# An antibody against a Sphingomonas DUF6894 protein

The site on this DUF6894 domain-containing protein from Sphingomonas sp. BK235 mixes acidic, polar and hydrophobic side chains across loops, strands and a helical face. An antibody must cover the nonpolar patches while compensating any polar group it strips of water. Every structure and binding outcome described here is computed, not measured.

Target: MALRFFHLRGVDEVLDQTGCEVDGLDIVRSTALRAARDVMSGDVREGKLDLRLRIDVETQDGAVIYSLPFARAISLFKNAEAA

Starting antibody Fv: VH: EVKLEESGAELVRPGASVTLSCAASGYKFSNLIMHWVKQPPVGGLEWIGTLNARLSIIAYNQNFKGRATLTADKSSSTAYMELRSLTSEDSAVYYCTRIEEGKDPREYRAGFNYWGQGTSVTVSS VL: DIQMTQSPSSLSASLGGKVTITCQSSQDIGKSLGWYQHKPGKGPRLLIHYASTLQPDIPSRFSGSGSGRDYSFSISNLEPEDTATYYCLQGYSSRFTFGAGTKLELK

This is the structural model for those sequences.
């Protein structure tokens, strides 16, 4: 179990000031995915989806050990002329 | 100026539940992160849990896991804590608290610089 | 959990004097430590974070030091308003832990 910080970064920044205890890289990845999708779900209810954002997972020493762009957290299916 | 306003005093019976609220104001809302701390009548402060409502991250003190539920309403900038299965040992003052937004947790994680006034909960037998 | 051993449990001191309070952690906490003042009827007040960094509106007669497992907090030139209970808080582990507190009373 290790303390990991799940920061929202990109064109906006919201620091995770408390972190949470996670057990291994598989849990890091699933937690980052859930966090990204929770942010996107809330944003979609407000009529927006900004794929320029990401979740950076940091150690207590500030090292980024995993980074999940929002574009990689969902699958988009659209018509060929989507604009 | 950041302000944390907590709900009023509660008198409850053993076995009941209580929900406490903490309304944040005085800043541009960008996310809602809130910690909850217990002050019993005798003894020191005890951390209960933390909610980051924007990222849907919740951590609980093991002593309160299964009995405490942290939630938030982003539209009103209000955090909530529900405590269930109350006993006389839950009689205490309960605080909400947070770190100033934008501070790096490497240095500021133990830096709770905004506190509510506290909510007194009395569990009567 | 990281245990925080705070000493002494109470102090009695004279105006204008100096007191020192210590906290020892059960493991290295990397200076992730805050000092708080708590008066009855009010929420705690952060005085120092990161073991030694004074909050902007806190007088310089308050100070903190330490590293690893051993931390100290001092108040010099004691004033009547310094009567309070003081706590350390570690923020290194996933679970925050307070010291047991030190009651300071001025004569």
């Amino acid at each position: 179990m290790a303390l990991r910080f799940f920061h929202l970064r990109g064109v906006d920044e919201v620091l995770d000031q408390t972190g949470c205890e996670v057990d291994g890289l598989d849990i890091v990845r699933s937690t980052a995915l859930r966090a990204a999708r929770d942010v996107m779900s809330g944003d979609v209810r407000e009529g927006k989806l900004d794929l320029r954002l990401r979740i950076d997972v940091e150690t207590q020493d500030g090292a980024v050990i995993y980074s999940l762009p929002f574009a990689r957290a969902i699958s988009l299916f659209k018509n060929a002329e989507a604009a | 100026e950041v302000k944390l306003e907590e709900s009023g005093a509660e008198l409850v019976r053993p076995g009941a539940s209580v929900t406490l609220s903490c309304a944040a104001s005085g800043y541009k809302f960008s996310n809602l992160i809130m910690h909850w701390v217990k002050q019993p009548p005798v003894g020191g402060l005890e951390w209960i849990g933390t909610l980051n409502a924007r990222l849907s991250i919740i951590a609980y003190n093991q002593n309160f896991k299964g009995r405490a539920t942290l939630t938030a309403d982003k539209s009103s900038s209000t955090a909530y804590m529900e405590l269930r299965s109350l006993t006389s040992e839950d009689s205490a003052v309960y605080y909400c608290t947070r770190i100033e937004e934008g501070k790096d947790p490497r240095e500021y994680r133990a830096g709770f610089n905004y506190w509510g006034q506290g909510t007194s909960v009395t569990v009567s037998s | 959990d990281i245990q925080m051993t705070q000493s002494p449990s109470s102090l009695s001191a004279s105006l204008g004097g100096k007191v020192t309070i210590t906290c020892q952690s059960s493991q290295d906490i990397g200076k992730s430590l805050g000092w708080y003042q708590h008066k009855p009827g009010k929420g705690p007040r952060l005085l120092i974070h990161y073991a030694s960094t004074l909050q902007p509106d806190i007088p310089s007669r308050f100070s903190g030091s330490g590293s690893g497992r051993d931390y100290s907090f001092s108040i010099s030139n004691l004033e009547p308003e310094d009567t309070a209970t003081y706590y350390c808080l570690q923020g290194y582990s996933s679970r925050f832990t307070f010291g047991a507190g030190t009651k300071l009373e001025l004569k």

Residues are numbered sequentially along each chain. Antibody residues are labelled heavy or light, and each trial is compared with the incumbent, the best design so far.

## Trial 1: light Gly91Asn

Light Gly91Asn scores below the starting design. Neither residue holds a contact with the target, but heavy Pro105 leaves target Phe5 and Gln17 for Leu15, and heavy Arg109 loses its hydrogen bond to the target Thr18 backbone. Adding a side chain in CDR-L3 may disturb the neighbouring CDR-H3.

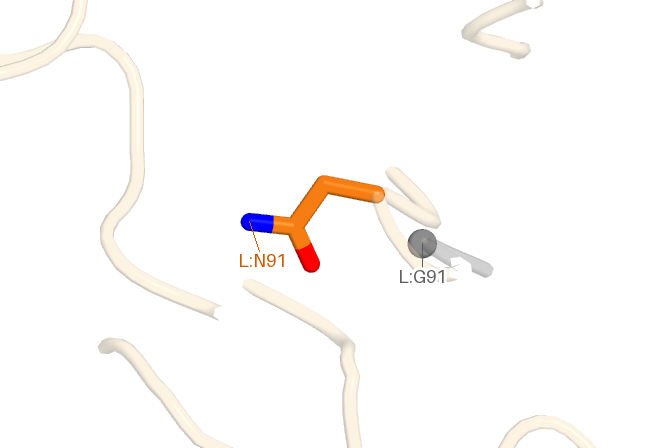
Light Gly91Asn, with the old side chain gray and the new orange; target residues, blue in these close-ups, are too distant to appear. Here and below, any dashes link polar atoms that lie close in one sampled model; only those that persist from model to model count as bonds in the text.

## Trial 2: heavy Arg109Gly

Heavy Arg109Gly ties with the incumbent in silico and is not kept. The CDR-H3 arginine lies against target Leu3, Phe5 and Thr18, and glycine gives up these contacts. New ones may compensate, including a hydrogen bond from heavy His35 to target Gln17.

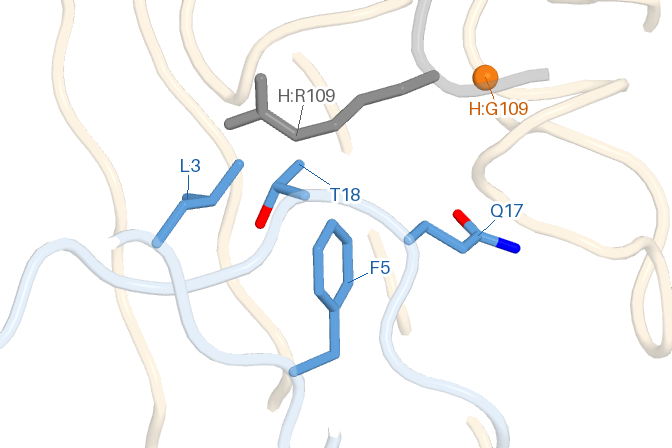
Heavy Arg109Gly with target Leu3, Phe5, Gln17 and Thr18.

## Trial 3: heavy Asn113Asp

Predicted affinity rises with heavy Asn113Asp, which becomes the incumbent. Neither side chain at this CDR-H3 position engages the target, so the benefit is presumably indirect, perhaps through loop conformation. Heavy Leu55 gains contact with target Leu8 and Val14, while target Gln17 trades a hydrogen bond with the heavy Glu100 backbone for one with heavy His35.

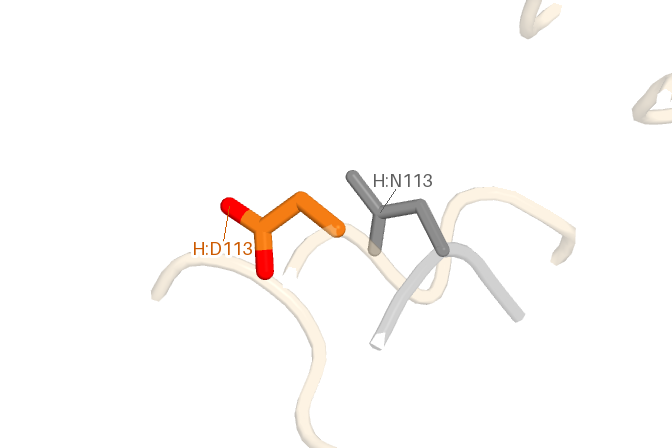
Heavy Asn113Asp, with no target residue near enough to draw.

## Trial 4: heavy Phe112Leu

Heavy Phe112Leu underperforms in silico. Neither residue meets the target, yet heavy Leu55 lets go of target Leu8 and Val14, and the heavy Ile99 backbone loses its hydrogen bond to target Gln17. The aromatic ring may support the base of CDR-H3 better than leucine does.

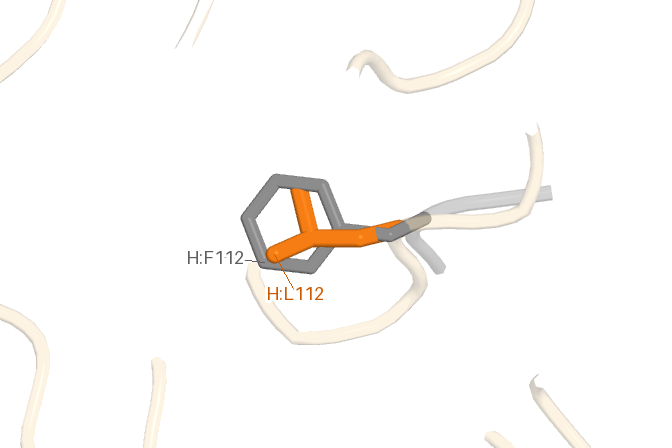
Heavy Phe112Leu, with no target residue in range.

## Trial 5: heavy Ile57Lys

Heavy Ile57Lys scores far above the incumbent and replaces it. The CDR-H2 isoleucine only grazes target Phe6, Asp16, Thr18 and Cys20. Lysine lies along Asp16, forms a salt bridge with it, and donates hydrogen bonds to Thr18 and the Gly19 backbone. This loop offers a cluster of oxygen atoms that an ammonium group can satisfy and a hydrocarbon cannot, which probably explains the gain.

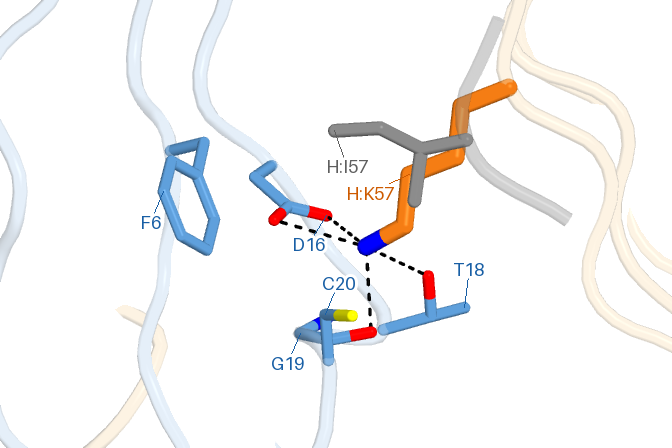
Heavy Ile57Lys with target Phe6, Asp16, Thr18, Gly19 and Cys20.

## Trial 6: heavy Ile99Val

Predicted affinity holds level with heavy Ile99Val, so isoleucine stays. The shorter CDR-H3 residue still touches target Gln17, but the hydrogen bonds to it from this backbone and from heavy His35 disappear. New polar links from heavy Lys28 and Asn31 to target Asp12 may offset the loss.

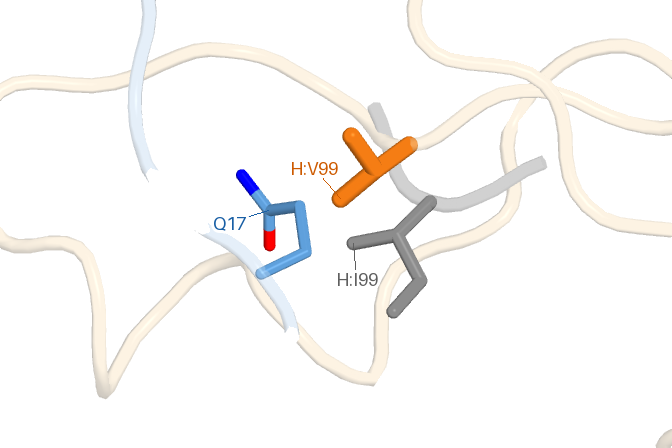
Heavy Ile99Val beside target Gln17.

## Trial 7: heavy His35Thr

With heavy His35Thr, predicted affinity falls. The CDR-H1 histidine hydrogen-bonds to target Gln17, which threonine seems too short to reach. CDR-H3 also loses links to target Phe5, Gln17 and Thr18. Since the histidine's bond vanishes without penalty in trial 6, its bulk may matter too.

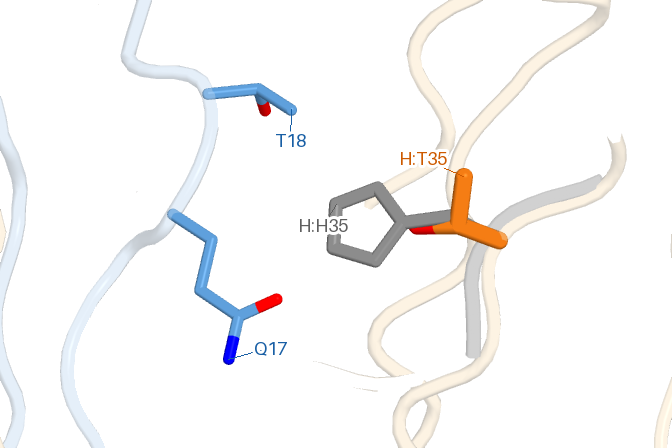
Heavy His35Thr with target Gln17 and Thr18.

## Trial 8: heavy Leu55Arg

Heavy Leu55Arg underperforms by a wide margin in silico. The CDR-H2 leucine rests against target Val14 and Asp16, whereas arginine ends up on Phe5, with the antibody docked differently. Despite the nearby acid, a long, charged side chain appears to fit this spot poorly.

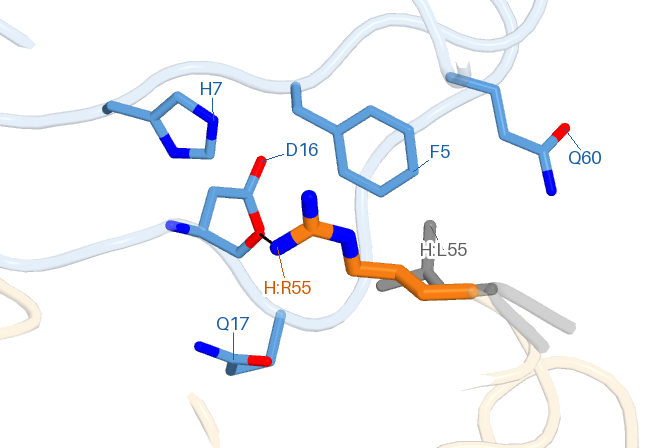
Heavy Leu55Arg with target Phe5, His7, Asp16, Gln17 and Gln60, the old binder laid onto the new pose.

## Trial 9: heavy Asn31Asp

Predicted affinity falls sharply with heavy Asn31Asp. The CDR-H1 asparagine sits against target Val14, which aspartate only brushes. Heavy Arg54 loses its salt bridge to target Asp12, and heavy Leu55 parts from target Val14 and Asp16. The shape hardly changes, so the likely cause is negative charge facing an already acidic loop.

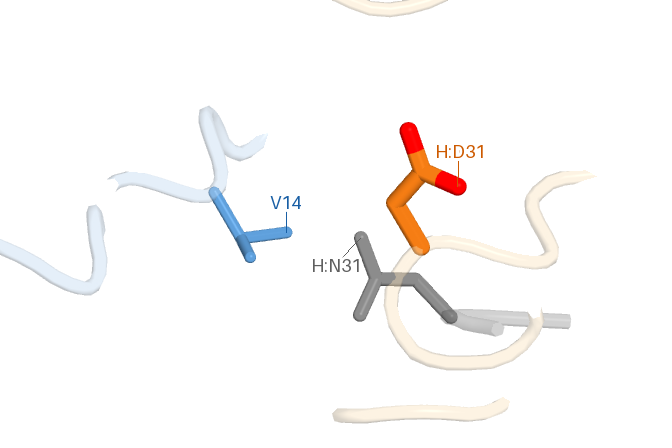
Heavy Asn31Asp beside target Val14, the old binder laid onto the new pose.

## Trial 10: light Arg95Ser

Light Arg95Ser scores about level with the incumbent and is set aside. Neither CDR-L3 residue has a lasting target contact. Heavy Asn52 and Pro105 pick up target Leu15 while CDR-H3 loses links to target Phe5, Gln17 and Thr18, apparently an even exchange.

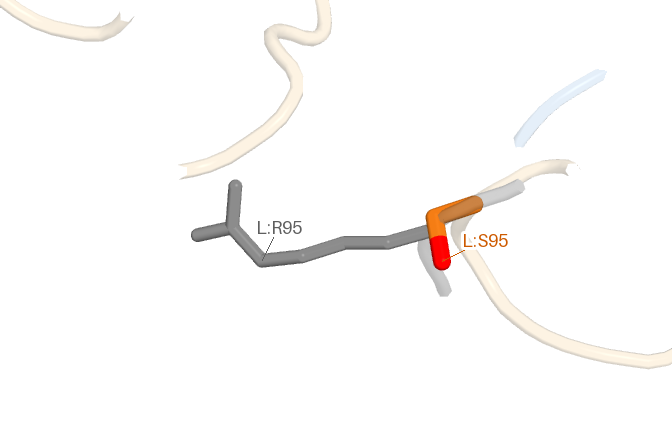
Light Arg95Ser, too far from the target for any of its residues to appear.

## Trial 11: light Thr53Lys

Light Thr53Lys leaves predicted affinity essentially unchanged and is not adopted. Both CDR-L2 side chains stay clear of the target, and heavy Pro105 loses contact with target His7. Positive charge without a partner seems to add little.

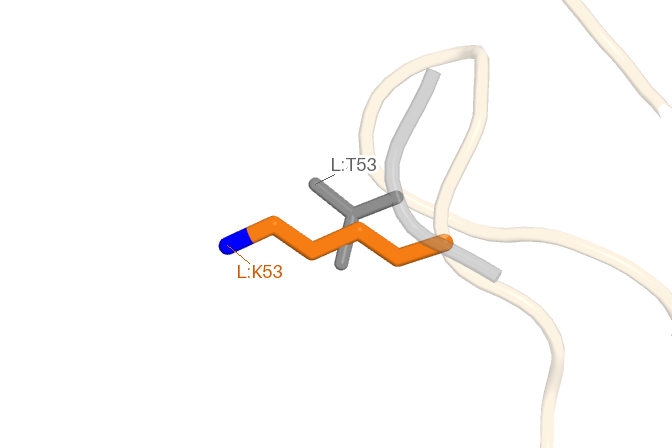
Light Thr53Lys, with no target residue close enough to show.

## Trial 12: light Ser93Val

Light Ser93Val matches the incumbent in silico, and serine remains. In CDR-L3, serine skims target Leu3, and valine skims Leu3 and Gln60. Such glancing contact probably buries too little surface to reward a more hydrophobic group.

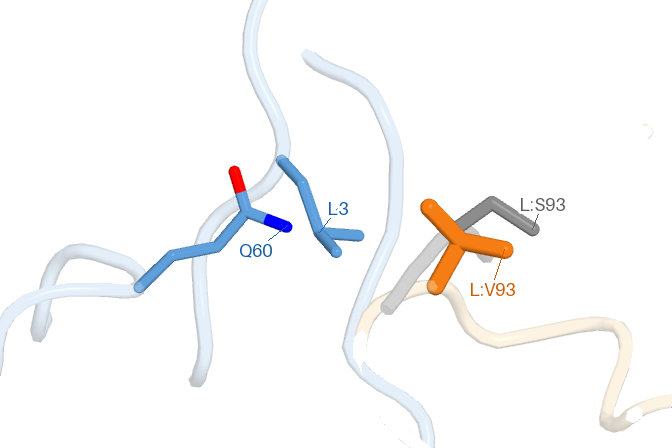
Light Ser93Val with target Leu3 and Gln60.

## Trial 13: heavy Pro105Arg

Heavy Pro105Arg scores on a par with the incumbent, which stands. Arginine keeps the CDR-H3 proline's contacts with target Phe5 and His7, adding a salt bridge to Glu58 and hydrogen bonds to the Thr59 and Gln60 backbone. Heavy Arg109, however, releases target Thr18. That loss, and the cost of desolvating and ordering arginine, may cancel the gains.

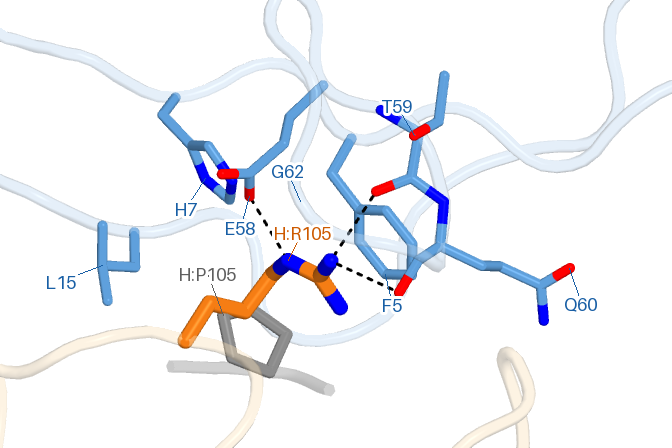
Heavy Pro105Arg with target Phe5, His7, Leu15, Glu58, Thr59, Gln60 and Gly62.

## Trial 14: heavy Arg54Tyr

Heavy Arg54Tyr scores far below the incumbent. The CDR-H2 arginine lies across target Leu8 and Val14 and forms salt bridges with Asp12 and Asp43. Tyrosine touches target Val39 and hydrogen-bonds to the Leu8 backbone, but cannot pair with the acids by charge, and the antibody settles into another position. Arginine's nonpolar stem and cationic tip together appear to anchor the complex.

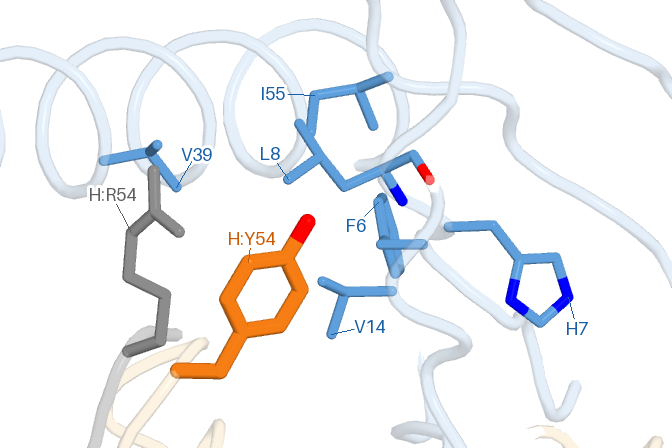
Heavy Arg54Tyr with target Phe6, His7, Leu8, Val14, Val39 and Ile55, the old binder laid onto the new pose.

## Trial 15: heavy Pro105Ser

Predicted affinity barely moves with heavy Pro105Ser, so proline is retained. Serine exchanges the contacts with target Phe5 and His7 for a hydrogen bond to Glu58, and heavy Arg109 again releases target Thr18. With proline, arginine and serine performing alike, this position looks permissive.

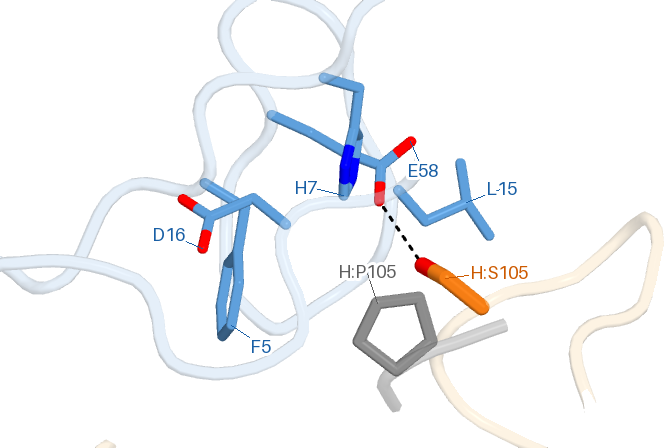
Heavy Pro105Ser with target Phe5, His7, Leu15, Asp16 and Glu58.

## Trial 16: heavy Ser56Arg

Heavy Ser56Arg outperforms the incumbent in silico and is carried forward. Both CDR-H2 residues lie against Asp38 on the target helix, with no salt bridge evident. Arginine may help through longer-range attraction to the acidic surface, though the local contacts do not settle this. Elsewhere, heavy Asn31 gains a hydrogen bond to target Asp12 and heavy Asn52 one to the target Leu15 backbone, while heavy Leu55 loses target Val14.

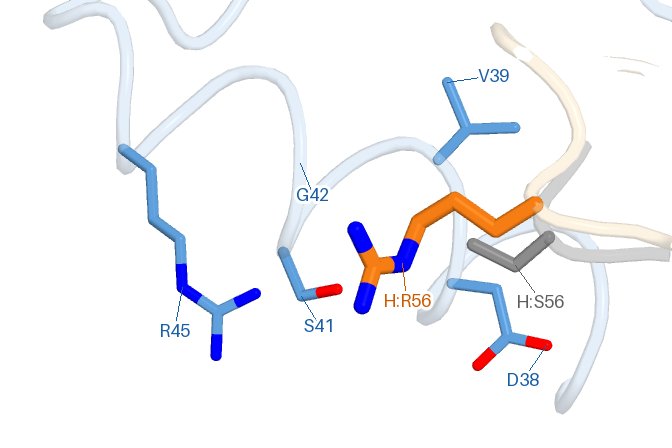
Heavy Ser56Arg with target Asp38, Val39, Ser41, Gly42 and Arg45.

## The resulting design

The best design combines heavy Asn113Asp, Ile57Lys and Ser56Arg. It scores far above the starting antibody, and its interface is predicted with confidence.

Final sequence: VH: EVKLEESGAELVRPGASVTLSCAASGYKFSNLIMHWVKQPPVGGLEWIGTLNARLRKIAYNQNFKGRATLTADKSSSTAYMELRSLTSEDSAVYYCTRIEEGKDPREYRAGFDYWGQGTSVTVSS VL: DIQMTQSPSSLSASLGGKVTITCQSSQDIGKSLGWYQHKPGKGPRLLIHYASTLQPDIPSRFSGSGSGRDYSFSISNLEPEDTATYYCLQGYSSRFTFGAGTKLELK

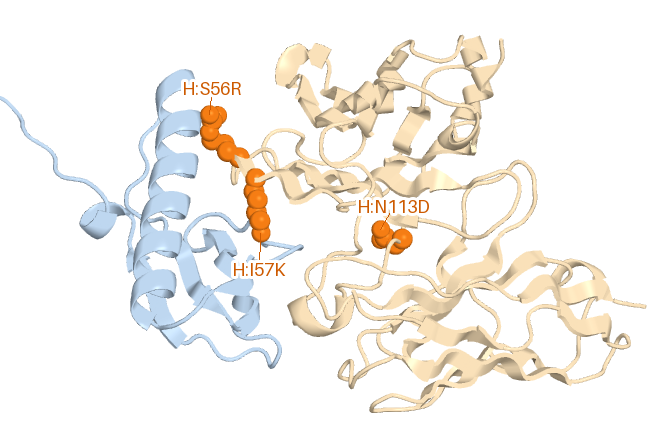
The whole final complex, with the target pale blue, the binder pale orange and side chains that differ from the start as orange spheres.

## What this target wants

The predictions favor a cationic heavy CDR-H2 matched to the target's acids. Heavy Arg54 bridges target Asp12 and Asp43 while covering Leu8, Val14 and Val39. Heavy Lys57 pairs with target Asp16 and hydrogen-bonds to Thr18 and Gly19, and heavy Arg56 rests on target Asp38. Between them, heavy position 55 does better with nonpolar leucine than with arginine.

In CDR-H1, the models prefer neutral heavy Asn31 beside target Asp12 and Val14, and heavy His35 reaching target Gln17. Away from the target, they favor heavy Phe112, heavy Asp113 and light Gly91, probably for loop support. Heavy positions 99, 105 and 109 and light positions 53, 93 and 95 tolerate the changes tried.

The predictions argue against an acid at heavy position 31, removing the charge at heavy position 54, and enlarging light Gly91. Added positive charge is no general remedy: its clearest predicted benefit comes where a marginal hydrophobic contact gives way to a well-placed network of polar bonds.